Binding a minibinder to mitochondrial inner membrane protease subunit 2

The target, mitochondrial inner membrane protease subunit 2 from Pentapetalae: MAAHNFLWSLTKNCFTFGLIGLTVSDRYASIVPVRGSSMSPTFNPTTDSFMGSLSDDHVLMEKFCLQKYKFSHGDVIVFCSPSNHKEKHVKRIIGLPGDWIGTPMTNDVVKVPNGHCWVEGDNPSSSLDSRSFGPIPLGLVKGRVTHILWPPQRVRHVERKNHQNRHSPS

The starting minibinder, of 74 residues: SEAFEELKKMVEEEEDEDVAEYAEYMLGEFAMLSDEAQEKAYEVYKAYLESGDANELYEDLGDAYAYYYSKDNQ

This is the structural model for those sequences.
């Protein structure tokens, strides 16, 4: 009698905890695979090693940023491609509204418009980003990456990196 | 558009503060797009009001914006 009630209570607690976890994942966060090498070595640093392409990093994407749209330089975001709404990209925020970003190919400086950001991949040799398609509106952002969750040996917090070389020194 | 003005009213009446802030921001983004995009945003928000599922709103409104943004800027 007491053991039956204990087992039933334990079963309900496990089920309830699982449902809470599912609800949190749906509303506040998702797990997203990072494909390609555009963010190497931050993500997928061993794409040339054996098994590298089979174990793409999976990251925790938080959705709290969607309420405030407050980002910091060096944040990593997931966003829809400006040219193909079905493609998702993962890049690092280099420029925020009001920033002046140098464009090496044209020797020009681009001001990031209000409501936009300038994004670049951590791998400069293999990244399609704002250097190609310009600043993106923040409305394309799906979330901000906080942690690597898979593979297990790579579980860690994703650090905000500020690449001073992309901003005016002063 | 008339659908977009109705959408603005519905967003002002939103009780979930987090959803209201998201929707208000996205209204600004959709204001720069076509009437078709604005009508789609209205439809998506109405579906959210019936379902109560904020994650579906984040996904569907964001996807709609991305679609019409790419269409209008191609």
């Amino acid at each position: 009698m007491a053991a039956h009630n204990f087992l039933w209570s334990l079963t309900k607690n496990c089920f309830t905890f699982g449902l809470i976890g599912l609800t949190v994942s749906d509303r506040y966060a998702s797990i997203v695979p990072v494909r390609g090498s555009s963010m190497s070595p931050t993500f997928n640093p061993t794409t040339d090693s054996f098994m590298g392409s089979l174990s793409d990093d999976h990251v925790l994407m938080e959705k709290f940023c969607l309420q405030k749209y407050k980002f910091s330089h060096g944040d990593v975001i997931v966003f829809c491609s400006p040219s193909n709404h079905k493609e998702k990209h993962v890049k690092r925020i280099i420029g925020l509204p009001g920033d002046w970003i140098g464009t090496p190919m044209t020797n020009d400086v681009v001001k990031v418009p209000n409501g936009h950001c300038w994004v670049e991949g951590d791998n400069p040799s293999s990244s399609l980003d704002s250097r190609s398609f310009g600043p993106i509106p923040l409305g394309l952002v799906k979330g901000r990456v906080t942690h690597i969750l898979w593979p297990p040996q790579r579980v860690r917090h994703v650090e905000r990196k500020n690449h001073q070389n992309r901003h005016s020194p002063s | 558009s008339e659908a977009f003005e109705e959408l603005k009213k519905m967003v002002e009446e939103e009780e979930d503060e987090d959803v209201a802030e998201y929707a208000e921001y996205m209204l600004g983004e959709f204001a720069m797009l076509s009437d078709e995009a604005q009508e789609k945003a209205y439809e998506v928000y109405k579906a959210y009001l019936e379902s109560g599922d904020a994650n579906e709103l984040y996904e569907d409104l964001g996807d709609a914006y991305a679609y019409y943004y790419s269409k209008d800027n191609q």

Binder helix 2 lies against target L66 to Y69, L138 and G139. Helix 4 runs from target D26, R27, K63 and K142 to a largely nonpolar patch at P137, G139 and L140 and the segment from C80 to H85. All structures and binding effects described here are computed, not measured. Each design is made from the working design, the best so far, which at first is the starting sequence.

Design 1. Consider D16→W/G62→W. Binder D16, in a loop, forms a salt bridge with target R27, while G62 in helix 4 grazes target K142. Predicted affinity is sharply lowered, and no reliable binding mode emerges. The lost charge pair or crowding at position 62 could be responsible.

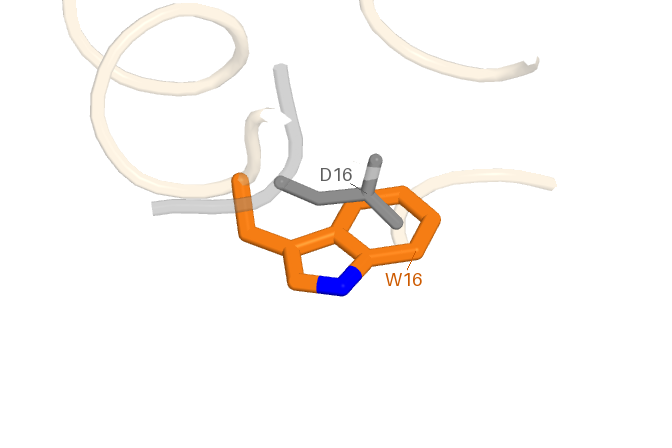
D16→W, with the earlier binder overlaid on the new pose: old side chain gray, new orange, and no target residue (blue in other close-ups) near enough to draw. Dashes in these pictures mark polar contacts in a single prediction; the text follows the consensus of the predictions, so the two can differ.

Design 2. Take A20→K/E29→Q/M32→P, all in helix 2. Only E29 has a steady target contact, against G139. The combination leaves predicted binding about the same and is not kept. Q29 hydrogen-bonds to the backbone of target G115 and G139, but binder E59 loses its salt bridges and N55 its packing on target D26, perhaps cancelling the gain.

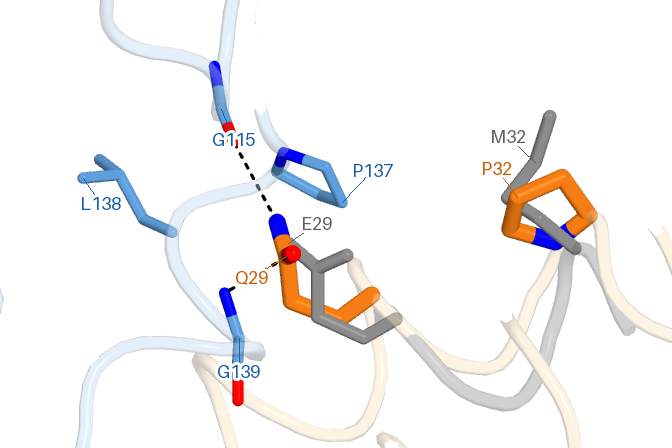
E29→Q/M32→P with target G115, P137, L138 and G139.

Design 3. In E21→N/N55→S/Y65→Q, the original E21 meets target Q67 and K68, N55 meets target D26, R27 and K63, and Y65 covers the P137 patch. If these mutations are made, binding is predicted to be much poorer. The binder's placement becomes uncertain, and no single mutation can be blamed.

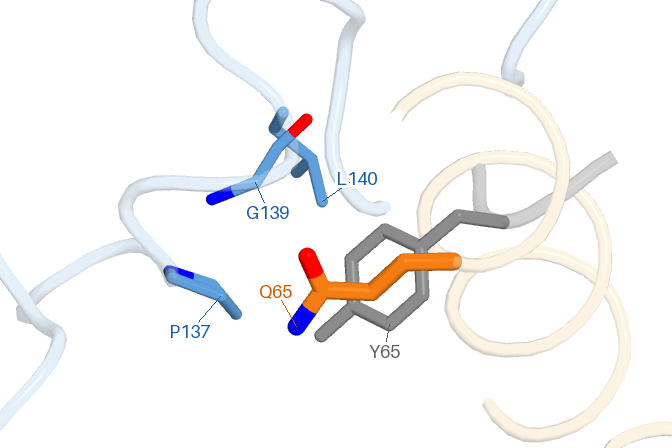
Y65→Q with target P137, G139 and L140.

Design 4. E59→M/Y69→A alters helix 4, where E59 pairs with target K63 and K142 and binder Y69 rests on target P82, P137 and L140. The effect is to lower predicted affinity. No dependable complex results, plausibly because a charge and a broad ring are removed together.

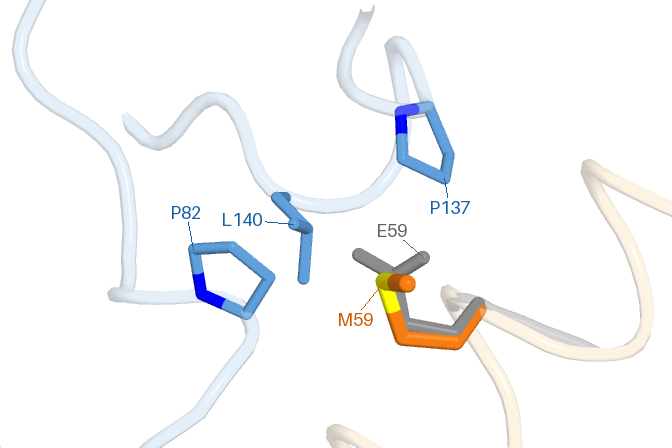
E59→M, earlier binder overlaid, with target P82, P137 and L140.

Design 5. N55→W replaces a helix 4 residue that hydrogen-bonds to target K63 and the D26 backbone. Once it is made, binding is expected to stay level with the working design, which is retained. The indole spreads over target R27, Y28, K63, F64 and Q67, and salt bridges rearrange elsewhere. New packing seems to compensate for the lost hydrogen bonds.

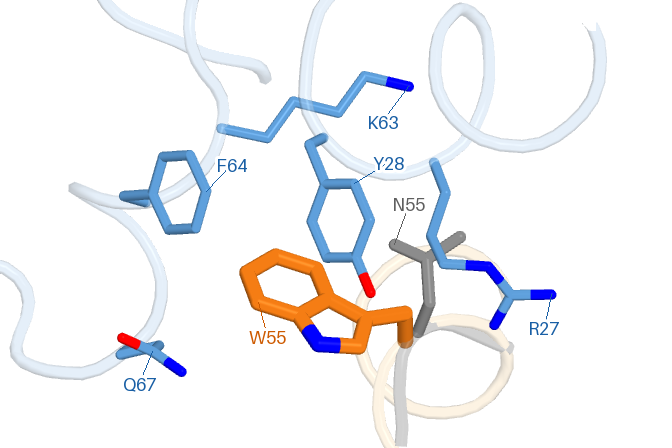
N55→W, earlier binder overlaid, with target R27, Y28, K63, F64 and Q67.

Design 6. Y65→W enlarges the helix 4 ring lying on target P137, G139 and L140. Under this mutation, predicted affinity goes down steeply, and the binder has no clear seat. The patch probably cannot accommodate the indole's shape.

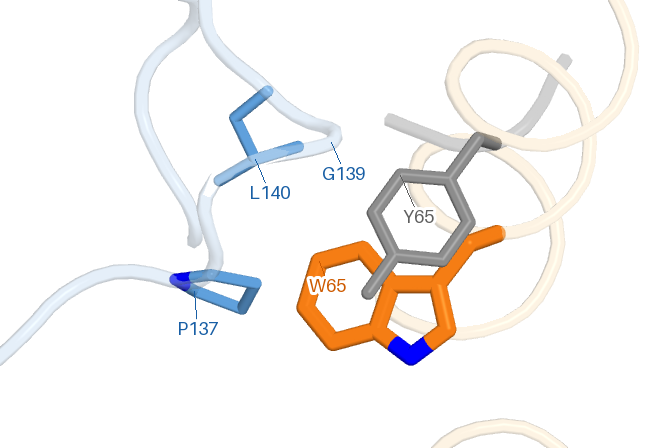
Y65→W with target P137, G139 and L140.

Design 7. Consider E29→A/A54→Y/E59→L. Binder E29 touches target G139, A54 skims target R27, and E59 bridges target K63 and K142. Modelled affinity is greatly lowered, with no trustworthy arrangement of the chains. Removing a carboxylate beside the lysines may contribute.

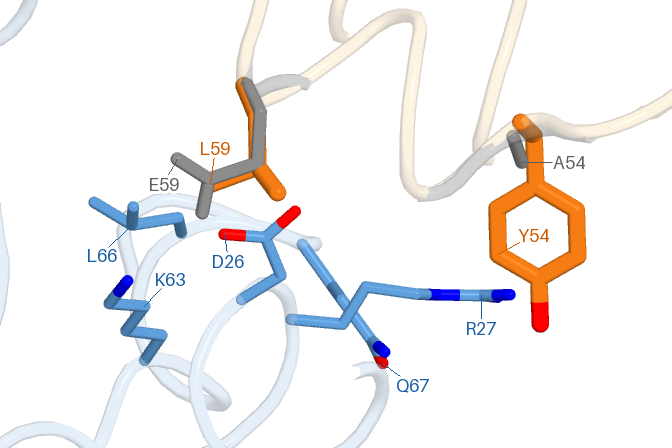
A54→Y/E59→L, earlier binder overlaid, with target D26, R27, K63, L66 and Q67.

Design 8. Take M26→W, at a helix 2 position that leans on target G139. It hurts predicted binding and leaves the interface unresolved. A rigid indole may not fit where flexible methionine does.

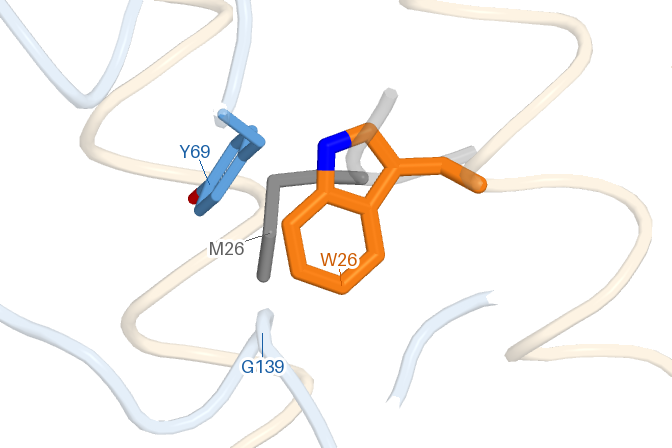
M26→W with target Y69 and G139.

Design 9. E29→L removes the charge from another helix 2 neighbor of target G139. If it is made, binding is expected to be much poorer. No reliable contacts can be read, but leucine has no polar side-chain group for the exposed target backbone, which may explain the loss.

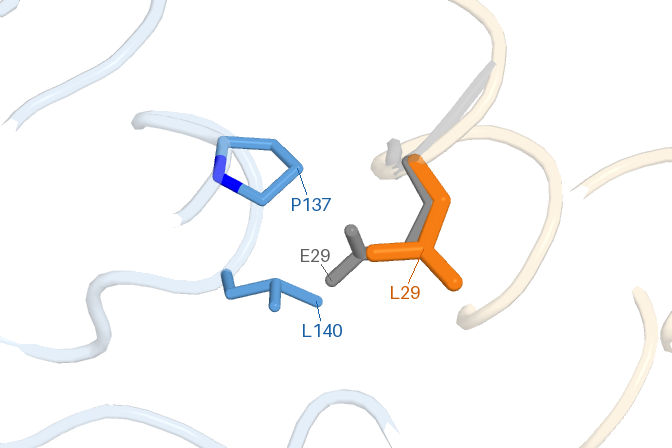
E29→L, earlier binder overlaid, with target P137 and L140.

Design 10. Y22→Q/E59→R/Y65→L removes the rings resting on target L66 and Y69 and on the P137 patch, and reverses the charge facing target K63 and K142. Together the mutations lower computed affinity. The docking is uncertain, with lost packing and charge repulsion both possible causes.

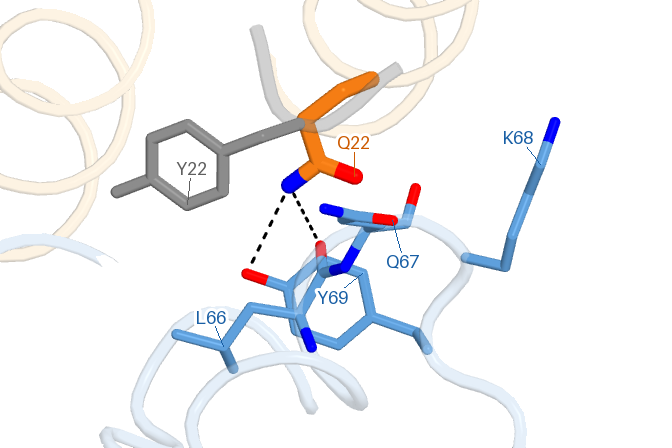
Y22→Q with target L66, Q67, K68 and Y69.

Design 11. Y22→F/Y25→F/E29→Q changes helix 2, where Y22 touches target L66 and Y69, Y25 target Y69 and L138, and E29 target G139. Once these are in place, binding is expected to increase, and this becomes the working design. Both phenyl rings hold target Y69, F25 keeps target L138, and Q29 bonds to the backbone of target G115 and G139. Unlike glutamate, the amide can donate hydrogen bonds to carbonyls. It brings no net gain in design 2, however, so shedding the hydroxyls may also matter.

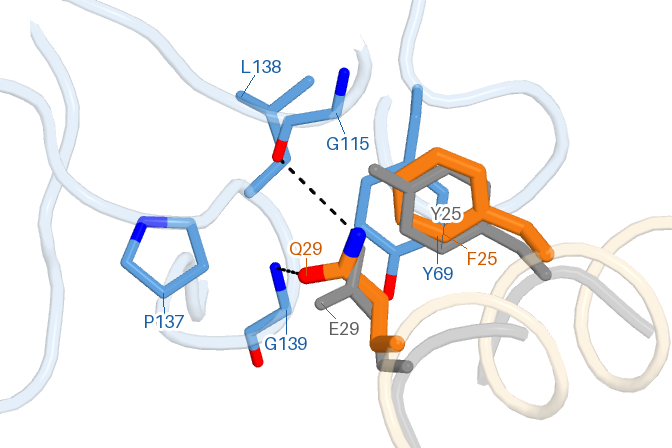
Y25→F/E29→Q with target Y69, G115, P137, L138 and G139.

Design 12. F22→V/Y65→T/Y67→T replaces the rings touching target Y69, the P137 patch and H85, respectively. Under these mutations, predicted affinity falls heavily, and no well-defined complex remains. Short β-branched residues cover less surface and suit helices poorly, either of which could be the cause.

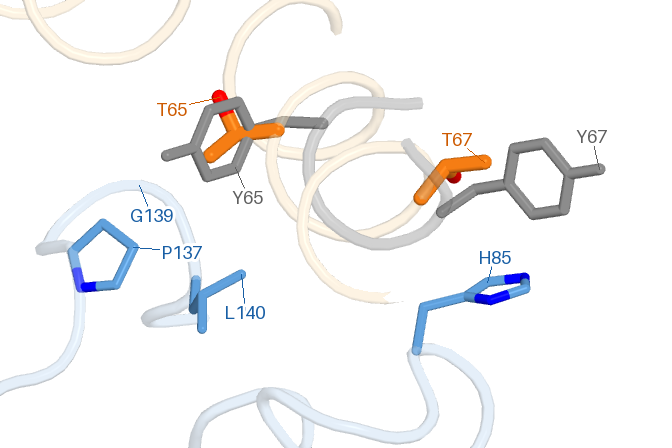
Y65→T/Y67→T with target H85, P137, G139 and L140.

Design 13. Consider Q38→N/Y58→I, in helices 3 and 4, where neither original residue consistently touches the target. Predicted affinity is raised, and both mutations join the working design. N38 stays off the interface and I58 only brushes target L66, so the contacts do not explain the gain.

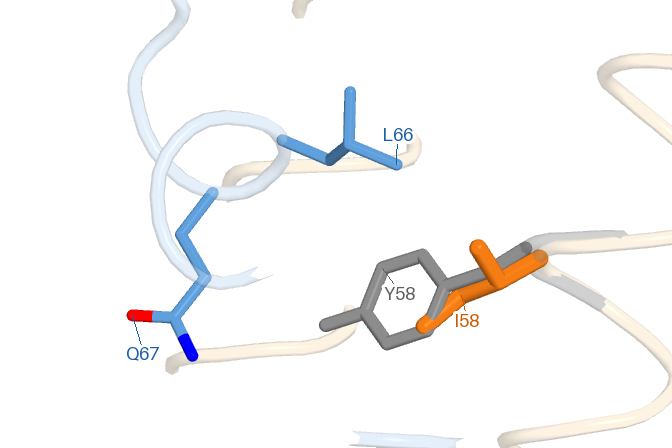
Y58→I with target L66 and Q67.

Design 14. Take F25→Y/Q29→D. Binder F25 lies on target Y69 and L138, and Q29 now bonds to the backbone of target G115, L138 and G139. The pair badly hurts predicted binding and is dropped. Y25 gains a hydrogen bond to the target G115 backbone, but D29 makes only glancing contact. Aspartate, shorter and unable to donate hydrogen bonds, is the likelier cause, though it is not tested alone.

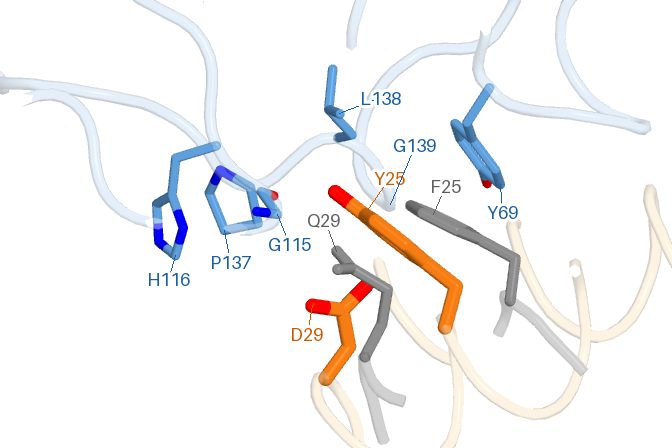
F25→Y/Q29→D with target Y69, G115, H116, P137, L138 and G139.

Design 15. F22→L exchanges a ring against target Y69 for an aliphatic side chain. If it is made, binding is predicted to be better, and L22 is carried forward. Leucine keeps that contact, while binder D18 gains a salt bridge to target K68 and I58 reaches target Q67. The smaller residue may let the helices settle closer to the target.

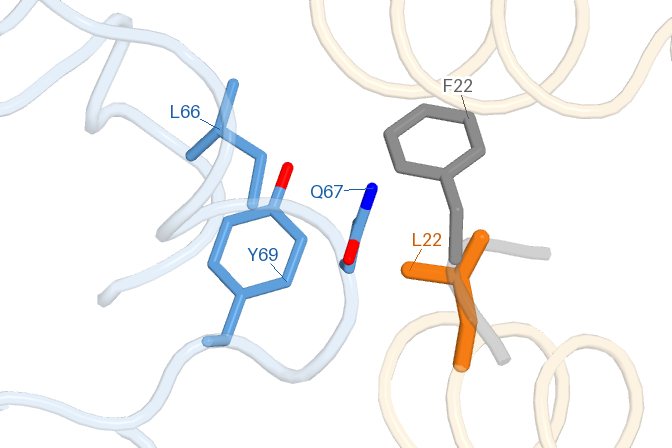
F22→L with target L66, Q67 and Y69.

Design 16. F25→M/S70→N changes the ring on target Y69 and L138 and a helix 4 serine against target S83 and N84. This lowers predicted affinity greatly and is not kept. With the binding mode in doubt, lost aromatic packing and crowding of the target loop are only conjectures.

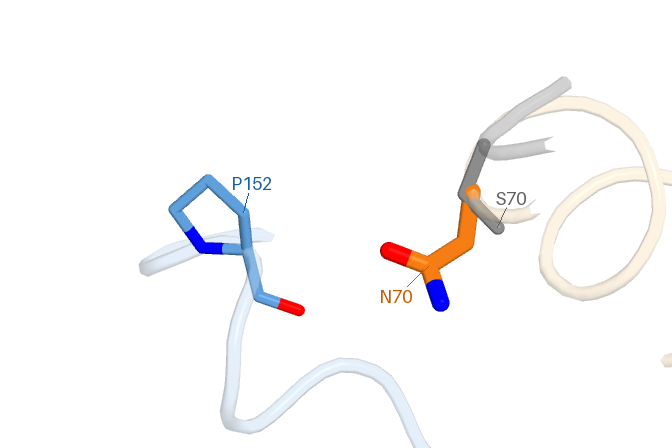
S70→N, earlier binder overlaid, with target P152.

Design 17. D63→T/Y65→F removes a carboxylate paired with target K142 and the hydroxyl of the ring on the P137 patch. Once both are made, binding is expected to decrease sharply, so the working design stands. No convincing interface forms, and either polar group could be the important one.

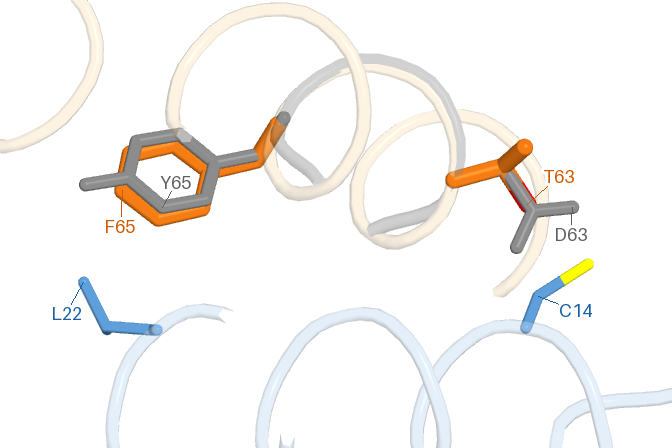
D63→T/Y65→F, earlier binder overlaid, with target C14 and L22.

The best overall is design 15, which carries Y22→L/Y25→F/E29→Q/Q38→N/Y58→I. It has a well-defined modelled interface and is predicted to bind far better than the starting minibinder.

Its sequence: SEAFEELKKMVEEEEDEDVAELAEFMLGQFAMLSDEANEKAYEVYKAYLESGDANELIEDLGDAYAYYYSKDNQ

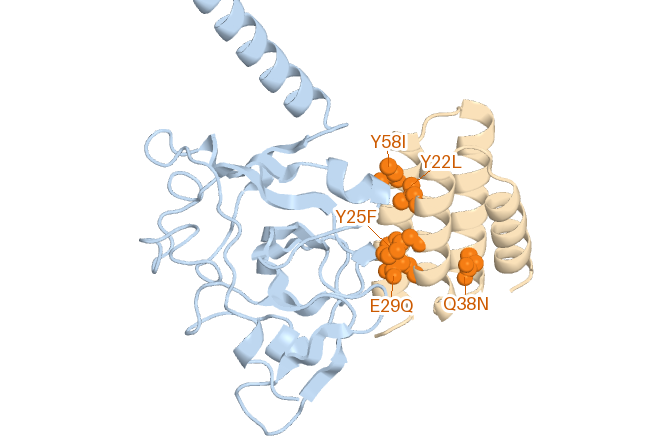
The final complex, target pale blue and binder pale orange, with side chains that differ from the start as orange spheres.

On binder helix 2, the predictions favor nonpolar side chains around target Y69: leucine over phenylalanine at 22, methionine over tryptophan at 26, and phenylalanine at 25, although that position is never varied alone. Position 29 appears to want glutamine, long enough to hydrogen-bond to the backbone of target G115, L138 and G139. Acidic residues meet the target's basic ones, with binder D18 and E21 facing target K68, D53 facing R27, and D63 facing K142.

On helix 4, the favored design places isoleucine at 58 against target L66 and Q67, and keeps tyrosines at 65, 67 and 69 against the P137 patch, H85 and P82, with small residues at 62, 66 and 70. Every design that replaces binder Y65 or E59 fares worse, though only Y65→W is isolated. The predictions argue most directly against tryptophan at 26 or 65 and leucine at 29, and more tentatively against aspartate at 29 or stripping helix 4 of the acids at 59 and 63 and its target-facing rings.